# Antibody Fv variants against ribonuclease P protein component 1

The target is ribonuclease P protein component 1 from Sulfolobaceae.

Target sequence: MIDLIGSKIKVLGHSDPSLIGREGIILFETKKTFLIQTQNKIIRVLKSNGIFEIYSENRKVILPGSKLVGRIEKRWL

Starting Fv, numbered sequentially along each chain: VH: QVQLVQSGAEVKKPGASVKVSCKASGYTSTAYLINWVRQAPGQGLEWMGWISPIIGYTNYAQKVQGRVTMTADTSTSTAYMDLRSLRSDDTAVYYCARIEFSEKDDHLEITQVWGQGTTVTVSS VL: DIVMTQTPLSLSVTPGQPASISCKSSQSLQDHIGYNALYWYLQKPGQPPQLLIYENKHRASGVPDRFSGSGSGTDFTLKISRVEAEDVGIYYCMQNEEMPYTFGQGTKVEIK

Here is the predicted structure of the unmutated complex.
């Protein structure tokens, strides 16, 4: 079970171009969004509209955000 | 319900340090931050920083950067704020606040609980 | 730093009457999704602050529906539709769009 809270994340692509290249630490996630602490702000980023690089458990995974939309509880069982 | 109990009042001299504790009791989640906010006598509120105890990540207000350290002991559910090189203008009530993130009906929900406050008096 | 400016700094209200408090920020608090990083707190006499409204529009758990937030961007308003004796205290707006998080100077609300 991968717990994404505390994982490092980078926005590799997004429909909002102002988000591309943003990186930080996942503080929380909802079904549709990541809550990310960047250098000096917390930003809320839509999952479905992006491609993300995530470091979890010493591994780098590149996923479209559509694969990350869903029930958080399934990751914690 | 989560409750936060802070350590007792402190009287310090300029140049000393103070360490305020903030202990949580009751049910706790893992998706939370501990904010530290102070209030000088008769004045408004001033944010000092926050810690994510589970992640170990901290952010400090620039005004206190270099003089403050925020730590947490998750095994005792206690957060700490250590302020060094005290000045008379550090005299204040120091509050901890627990900010929890959750999701209700696909929306981000924020709940907060505040400690009772710790009076720190710095006098020469 | 983002400066938060509240008006009025003090107001005296007859019980049952409405009250409004304005908060203006020196920069937009609206994020790219449309949420505003604007919070309202009440500090009752002798108590720590308590959260009333988060992200401008959402009442915290247990907060009566006579409290509401409105506005966006740089201009925000807290409204109390019918002030009660328990609403006495100092109201603060706060932003967490950018660090350091900053508060308005406070609005003292009293009952006539």
């Amino acid at each position: 079970m991968i717990d994404l809270i505390g994982s490092k994340i980078k926005v590799l692509g997004h429909s909002d171009p102002s988000l591309i290249g943003r990186e930080g630490i996942i503080l929380f996630e909802t079904k549709k969004t990541f809550l990310i602490q960047t250098q000096n702000k917390i930003i809320r980023v839509l999952k479905s509209n992006g491609i993300f690089e995530i470091y979890s458990e010493n591994r780098k995974v590149i996923l479209p955000g559509s694969k990350l939309v869903g029930r958080i509880e399934k990751r914690w069982l | 319900q989560v409750q936060l109990v802070q350590s007792g009042a402190e009287v310090k001299k300029p140049g000393a340090s103070v360490k305020v504790s903030c202990k949580a009791s009751g049910y706790t989640s893992t998706a939370y931050l501990i904010n530290w906010v102070r209030q000088a006598p008769g004045q408004g509120l001033e944010w000092m920083g926050w810690i994510s105890p589970i992640i170990g990540y901290t952010n400090y207000a620039q005004k206190v950067q270099g003089r403050v350290t925020m730590t947490a002991d998750t095994s005792t559910s206690t957060a700490y704020m250590d302020l060094r090189s005290l000045r008379s203008d550090d005299t204040a009530v120091y509050y901890c606040a627990r900010i929890e993130f959750s999701e209700k009906d696909d929306h981000l929900e924020i709940t907060q609980v505040w400690g009772q406050g710790t009076t720190v008096t710095v006098s020469s | 730093d983002i400066v938060m400016t509240q008006t009025p700094l003090s107001l005296s209200v007859t019980p049952g009457q409405p009250a409004s408090i304005s908060c203006k920020s020196s920069q937009s608090l609206q994020d790219h999704i449309g949420y505003n990083a604007l919070y309202w707190y009440l500090q009752k006499p002798g108590q720590p602050p308590q959260l009333l409204i988060y992200e401008n529009k959402h009442r915290a758990s247990g907060v009566p529906d006579r409290f509401s937030g409105s506005g966006s961007g740089t201009d925000f308003t807290l409204k109390i539709s019918r002030v009660e004796a328990e609403d006495v205290g100092i109201y603060y707006c706060m932003q967490n769009e950018e660090m350091p998080y900053t508060f308005g100077q406070g609005t003292k609300v009293e009952i006539k």

All structures and outcomes here are a model's predictions, and none is a laboratory measurement.

## VH Y57L

VH Y57, in CDR-H2, lies against target I25 and Q37. Where it becomes leucine, predicted affinity climbs, and the mutant replaces the starting design as the incumbent. Leucine keeps the contact with Q37 and gives up I25. A smaller side chain may fit this strand surface more easily, though the contacts alone do not explain the gain.

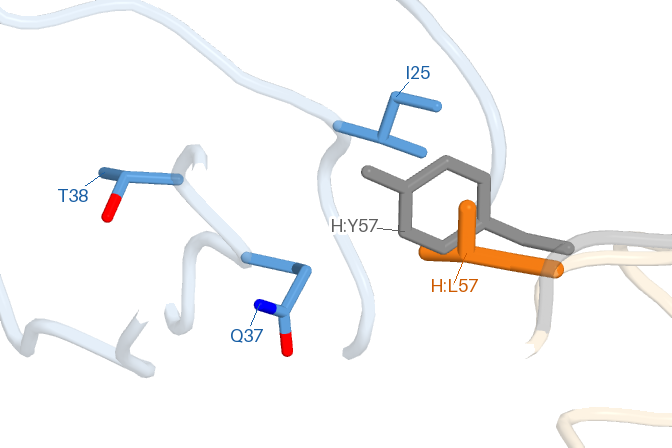
VH Y57L near target I25, Q37 and T38, with the old side chain in gray, the new one in orange and target residues in blue. Throughout, dashed lines are the polar contacts of just the one model drawn; the discussion ignores those that don't recur across predictions.

## VH L108G

VH L108, in CDR-H3, rests on target F28, T30 and R44. With glycine here, predicted binding is severely impaired, and the incumbent stays. The mutant cannot be placed reliably on the target. Glycine removes a hydrophobic side chain and frees the backbone, so it probably both leaves a gap and loosens the loop.

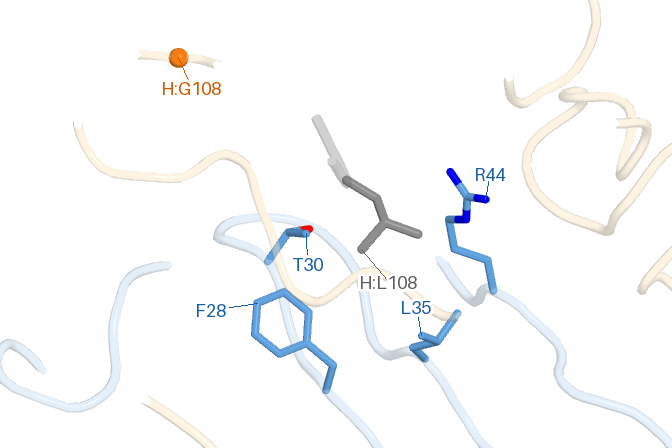
VH L108G overlaid on the incumbent's pose, with target F28, T30, L35 and R44.

## VH F101E/S102G

VH F101 covers target F28 and L35, while VH S102 only grazes F28. The prediction flags a possible affinity loss, and the pair is dropped. Glutamate reaches F28 but not L35, and glycine brushes target T30. VH L33 and W50 gain contacts with target F28 and L27, respectively, but VH L108 leaves F28 and VH E103 loses its salt bridge to target R71. A charge on a hydrophobic patch or a more flexible loop could be responsible.

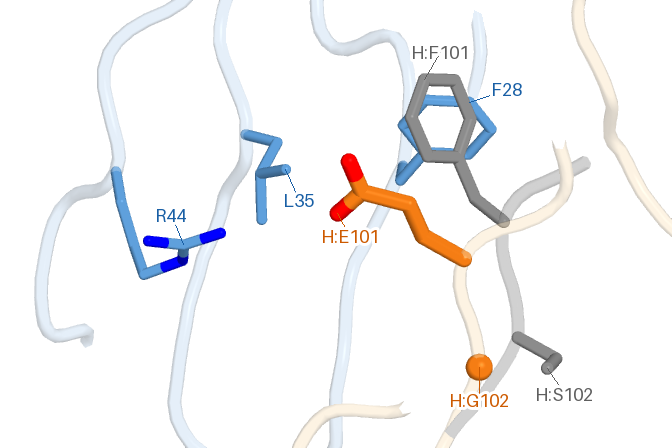
VH F101E/S102G with target F28, L35 and R44.

## VH S102A

This change alters only VH S102, with its marginal contact to target F28. Computed binding is essentially unaltered, and the incumbent is kept. Alanine grazes F28 just as serine does, which suggests that the hydroxyl contributes little.

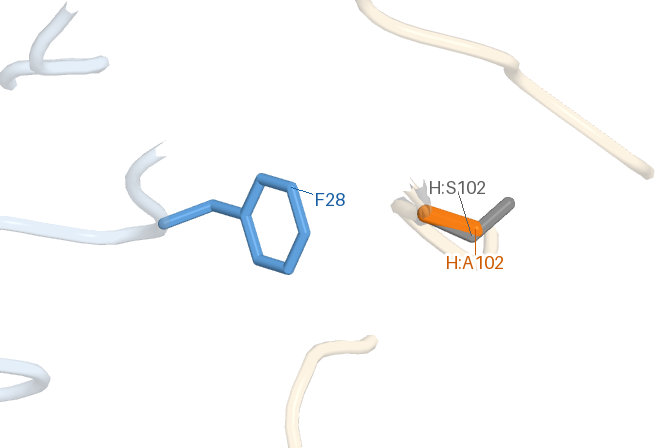
VH S102A beside target F28.

## VH E103W

VH E103 lies against target T30 and K31, hydrogen-bonds to the K31 backbone and forms a salt bridge with target R71. Tryptophan seems to diminish predicted affinity sharply and is not adopted. No dependable binding pose emerges. A large, uncharged ring is probably a poor substitute for a carboxylate among these basic residues.

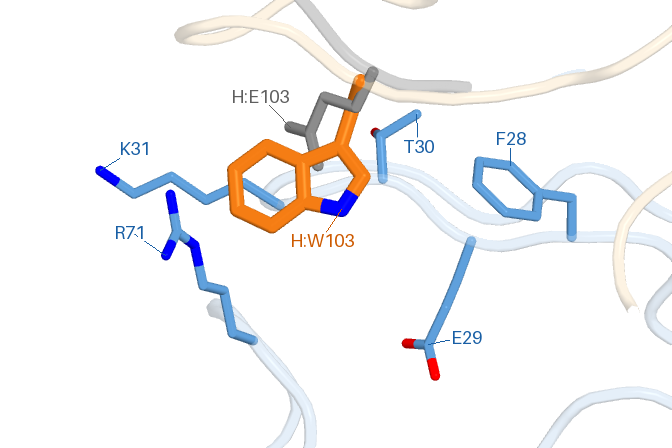
VH E103W with target F28, E29, T30, K31 and R71.

## VH E103Q with VL H32I

VH E103 bridges to target R71 and bonds to the target K31 backbone. VL H32, in CDR-L1, touches target D16 and L19 and hydrogen-bonds to the backbone of target R44. The pair probably leaves the binder holding the target less tightly in the model, so the incumbent stands. The mutant's pose is uncertain. Glutamine lacks the charge for a salt bridge and isoleucine has no side-chain hydrogen-bonding group, so either could account for the loss.

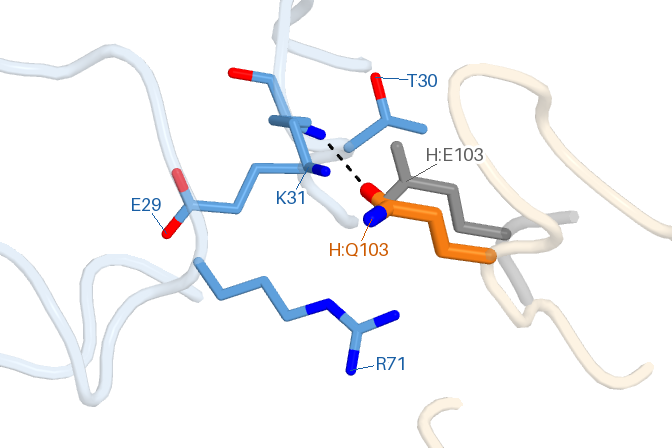
VH E103Q with target E29, T30, K31 and R71.

## VH F101Y with VL D31Y

VH F101 sits on target F28 and L35, and VL D31 makes glancing contact with target R44. Where both become tyrosine, predicted affinity falls steeply, and the mutant is set aside. The model finds no convincing placement for it. The VL change swaps a small acid for a bulky ring near an arginine, while the VH change adds only a hydroxyl, but this mutant cannot separate their effects.

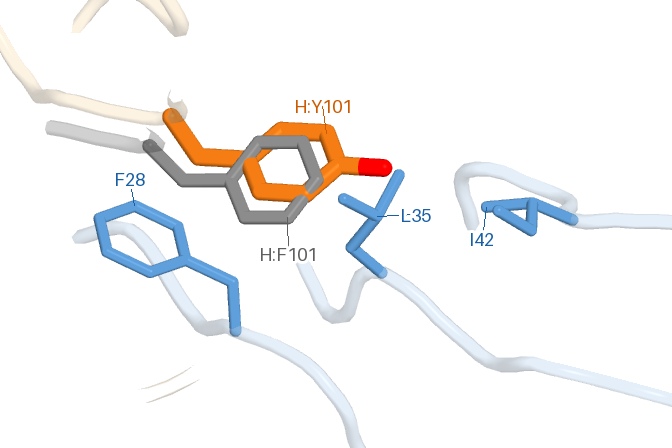
VH F101Y with target F28, L35 and I42.

## VH E103Y

Tyrosine replaces VH E103, the partner of target T30, K31 and R71. Predicted binding is impaired, and glutamate stays. The ring lies against target F28, T30 and K31, but both the salt bridge and the hydrogen bond to the K31 backbone disappear. Together with the tryptophan result, this suggests that aromatic contact does not make up for the carboxylate.

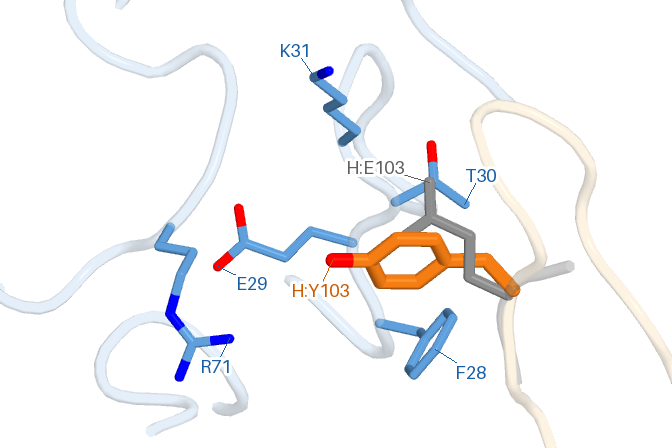
VH E103Y with target F28, E29, T30, K31 and R71.

## VH N59D/D106A

VH N59 skims target Q37 and Q39, and VH D106 lies against target K31. The model flags a possible large loss of affinity, and neither change is kept. The complex has no well-defined pose. Removing an acid beside the target's lysines is a plausible cause, although the new charge at VH 59 may also matter.

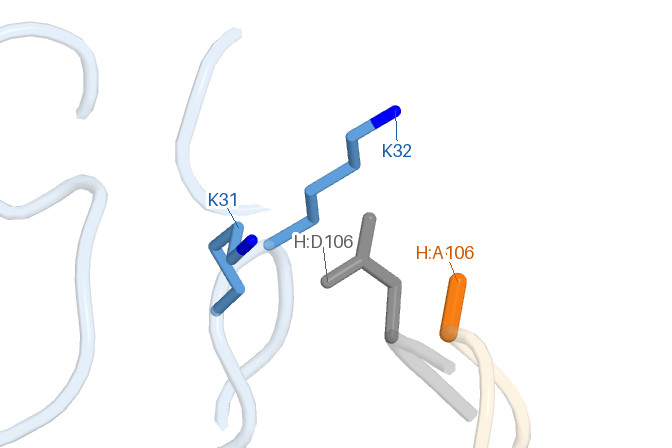
VH D106A with target K31 and K32.

## VH I54K/F101Y

VH I54, in CDR-H2, has no consistent contact with the target, while VH F101 covers target F28 and L35. The computed result is tighter binding, and this mutant becomes the incumbent. Lysine forms a salt bridge with target D3 and lies along target I5, and tyrosine retains the phenylalanine's contacts. The new charge pair is a likely contributor, though it is not tested alone. Tyrosine is evidently acceptable at VH 101, which casts suspicion on VL D31Y in the earlier pairing.

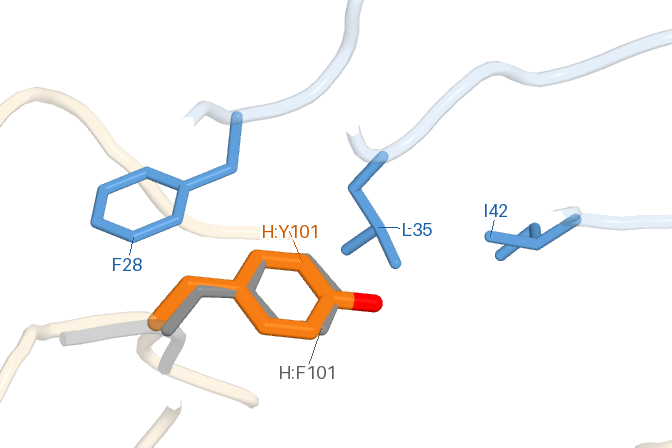
VH F101Y with target F28, L35 and I42.

## VL D31Q

VL D31 is in only light contact with target R44. Glutamine seems to leave predicted affinity intact, and the incumbent is retained. The new side chain brushes target I42 and I43, and VL I33 picks up target L46. The negative charge at this position appears dispensable.

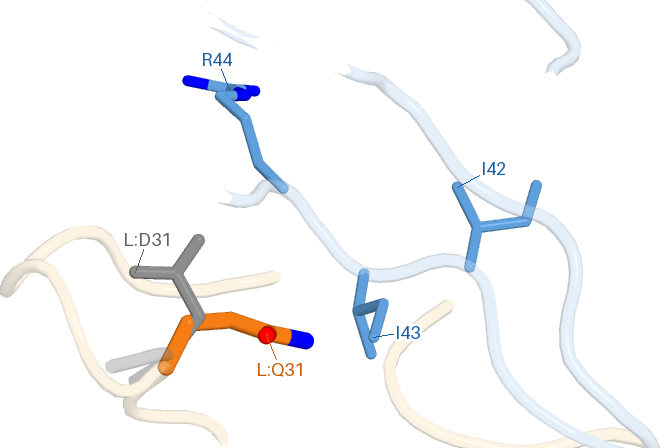
VL D31Q with target I42, I43 and R44.

## VL Y101M

VL Y101, in CDR-L3, just reaches target I42. Methionine probably leaves the binder less tightly bound in the model and is not carried forward. It makes no lasting contact with the target. So small a contact hardly explains the loss, and the ring may instead support the neighboring loops.

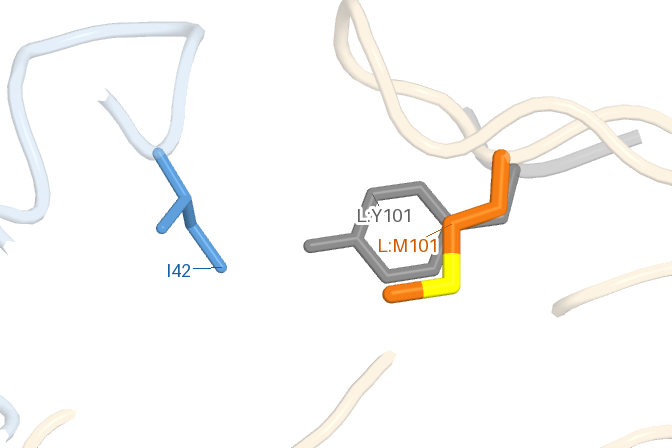
VL Y101M near target I42.

## VH S52H

VH S52, in CDR-H2, makes no regular contact with the target. Where histidine takes its place, predicted affinity climbs, giving a new incumbent. The imidazole lies against target L27 and F28, and the residue hydrogen-bonds to the L27 backbone. It probably fills space that serine leaves empty while satisfying a polar group on the strand.

The surroundings adjust as well. VH L33 gains target F28, VH W50 gains target I42, and VH E103 bonds to target T30. VH I55 loses target I25 and L27, and VH L108 loses F28.

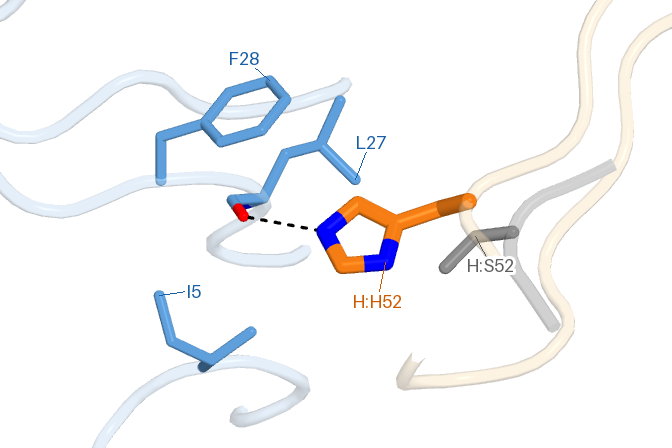
VH S52H with target I5, L27 and F28.

## VH I55L with VL Y35K

VH I55 rests on target I5 and G6, and VL Y35 lies against target R44. Predicted binding is preserved, and the incumbent is unchanged. Leucine keeps both of isoleucine's contacts, whereas lysine only grazes R44. Hydrogen bonds appear from VH N59 to target Q37 and from VH E103 to the target K32 backbone. Both changes may be tolerated, or small effects may cancel.

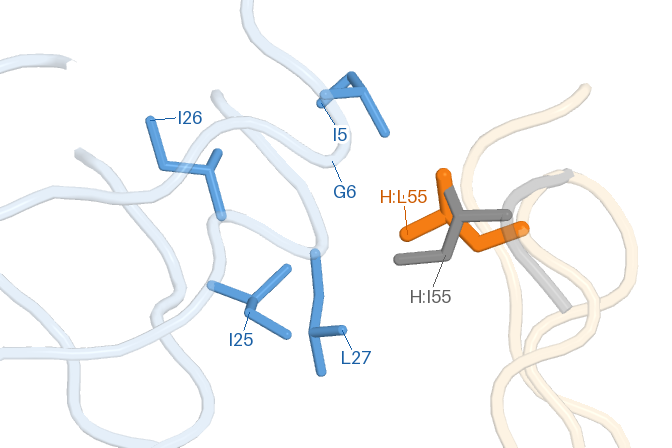
VH I55L with target I5, G6, I25, I26 and L27.

## VH D105T with VL Y35F

VH D105 sits at the fringe of target K32, and VL Y35 contacts target R44. The prediction flags this pair as probably neutral for affinity, and it is not adopted. Threonine has no persistent target contact, phenylalanine stays against R44, and VH E103 gains a bond to the K32 backbone. Neither the aspartate's charge nor the tyrosine's hydroxyl appears essential in this incumbent.

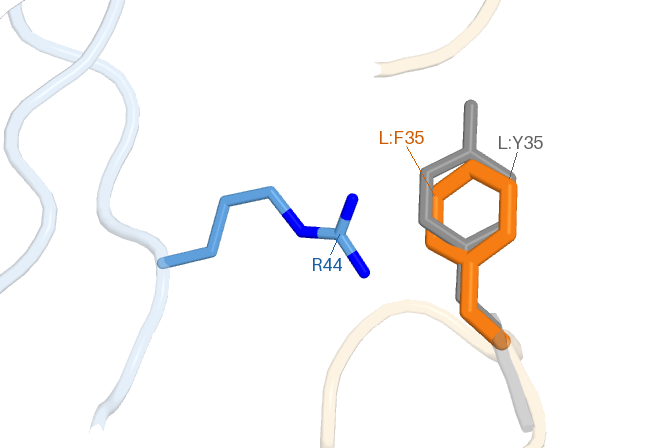
VL Y35F beside target R44.

## VH H107P with VL E97Y

VH H107, in CDR-H3, has no stable target contact, while VL E97 forms a salt bridge with target K41. Computed binding is tighter, and both changes enter the incumbent. Tyrosine lies along K41 and hydrogen-bonds to it.

Proline stays off the target, but the contacts of its loop shift. VH D105 now bonds to target T30 and the target K31 backbone. VH E103 bonds to K31 backbone to backbone, giving up its earlier bonds to T30 and K31 and its contact with target K32. Proline may stiffen a favorable loop shape, and tyrosine may cover the lysine better, but neither effect is isolated.

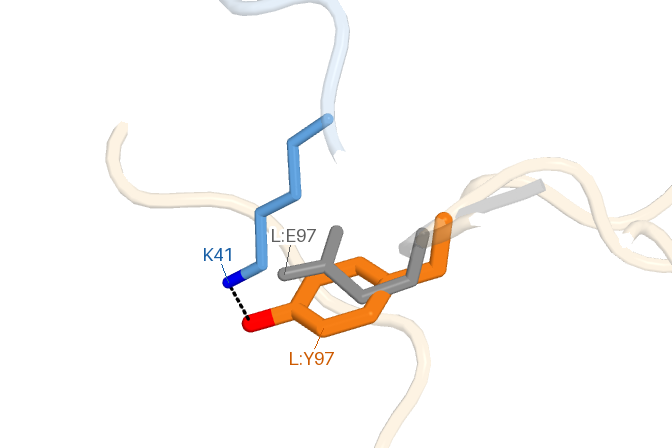
VL E97Y beside target K41.

## VH Y101V

VH Y101 covers target F28 and L35, and its backbone hydrogen-bonds to target R71. Valine seems to leave predicted affinity intact, so tyrosine stays. Valine touches only F28, while VH E103 regains contact with target K31 and its salt bridge to R71, perhaps in compensation. An aromatic ring is apparently not required here.

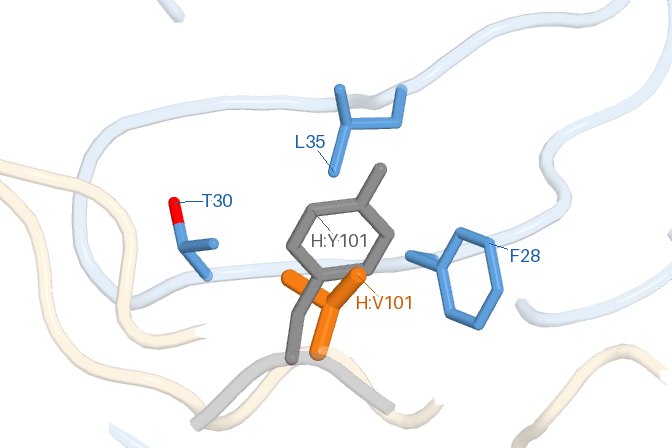
VH Y101V with target F28, T30 and L35.

## VH H52Y with VL M99D

VH H52 contacts target L27 and F28 and bonds to the L27 backbone. VL M99 lies against target N40 and I42, with a backbone-to-backbone bond to N40. The pair probably leaves the binder far less tightly bound in the model, and the incumbent stands.

Tyrosine keeps histidine's contacts and adds target I5, while aspartate holds N40 but loses I42. VH E103 regains its bridge to target R71. However, VH W50, VH L57 and VL Y97 lose their packing against target I42, Q37 and K41, respectively. A charge beside hydrophobic I42 may be the cause, or the larger ring may displace CDR-H2.

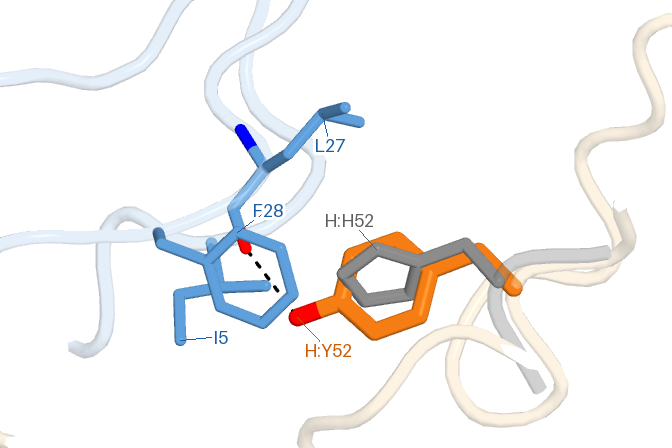
VH H52Y with target I5, L27 and F28.

## Final design and what the target favors

The best design carries VH S52H/I54K/Y57L/F101Y/H107P and VL E97Y. It is predicted to bind far better than the starting Fv, with a confidently modelled interface.

Final sequence: VH: QVQLVQSGAEVKKPGASVKVSCKASGYTSTAYLINWVRQAPGQGLEWMGWIHPKIGLTNYAQKVQGRVTMTADTSTSTAYMDLRSLRSDDTAVYYCARIEYSEKDDPLEITQVWGQGTTVTVSS VL: DIVMTQTPLSLSVTPGQPASISCKSSQSLQDHIGYNALYWYLQKPGQPPQLLIYENKHRASGVPDRFSGSGSGTDFTLKISRVEAEDVGIYYCMQNYEMPYTFGQGTKVEIK

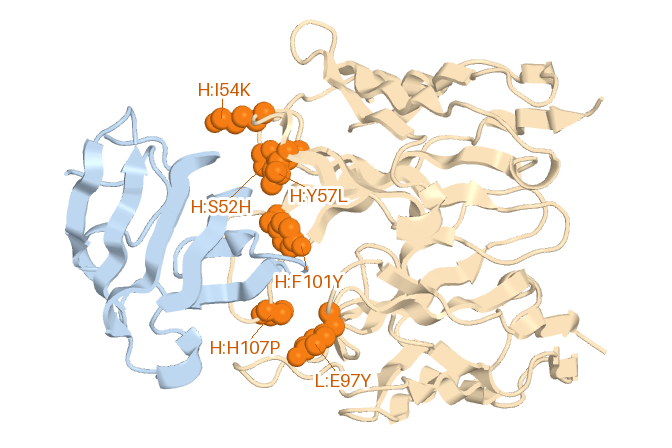
The final complex, with the target in pale blue, the binder in pale orange and side chains that differ from the start as orange spheres.

The predictions favor hydrophobic cover over target L27, F28, L35 and I42, supplied by VH L33, W50, H52 and Y101 and VL M99. Histidine at VH 52 and leucine at VH 57, beside target Q37, each improve predicted binding on their own. VH 101 accepts phenylalanine, tyrosine or valine.

Around this patch, the predictions favor complementary charges and hydrogen bonds. VH E103, D105 and D106 face target T30, K31, K32, R71 and K74, and every mutant that replaces E103 fares worse. Lysine at VH 54 pairs with target D3, and tyrosine at VL 97 engages target K41, though each arrives with a second change. Target R44 is met by VH L108 and by VL H32, I33, Y35 and E55.

The predictions argue against glycine at VH 108, aromatics at VH 103 and methionine at VL 101. Paired changes also suggest avoiding acids at VH 101 and VL 99, tyrosine at VL 31, and the loss of VH D106 or VL H32. VH 55, 102 and 105 and VL 31 and 35 tolerate modest changes, with no predicted gain.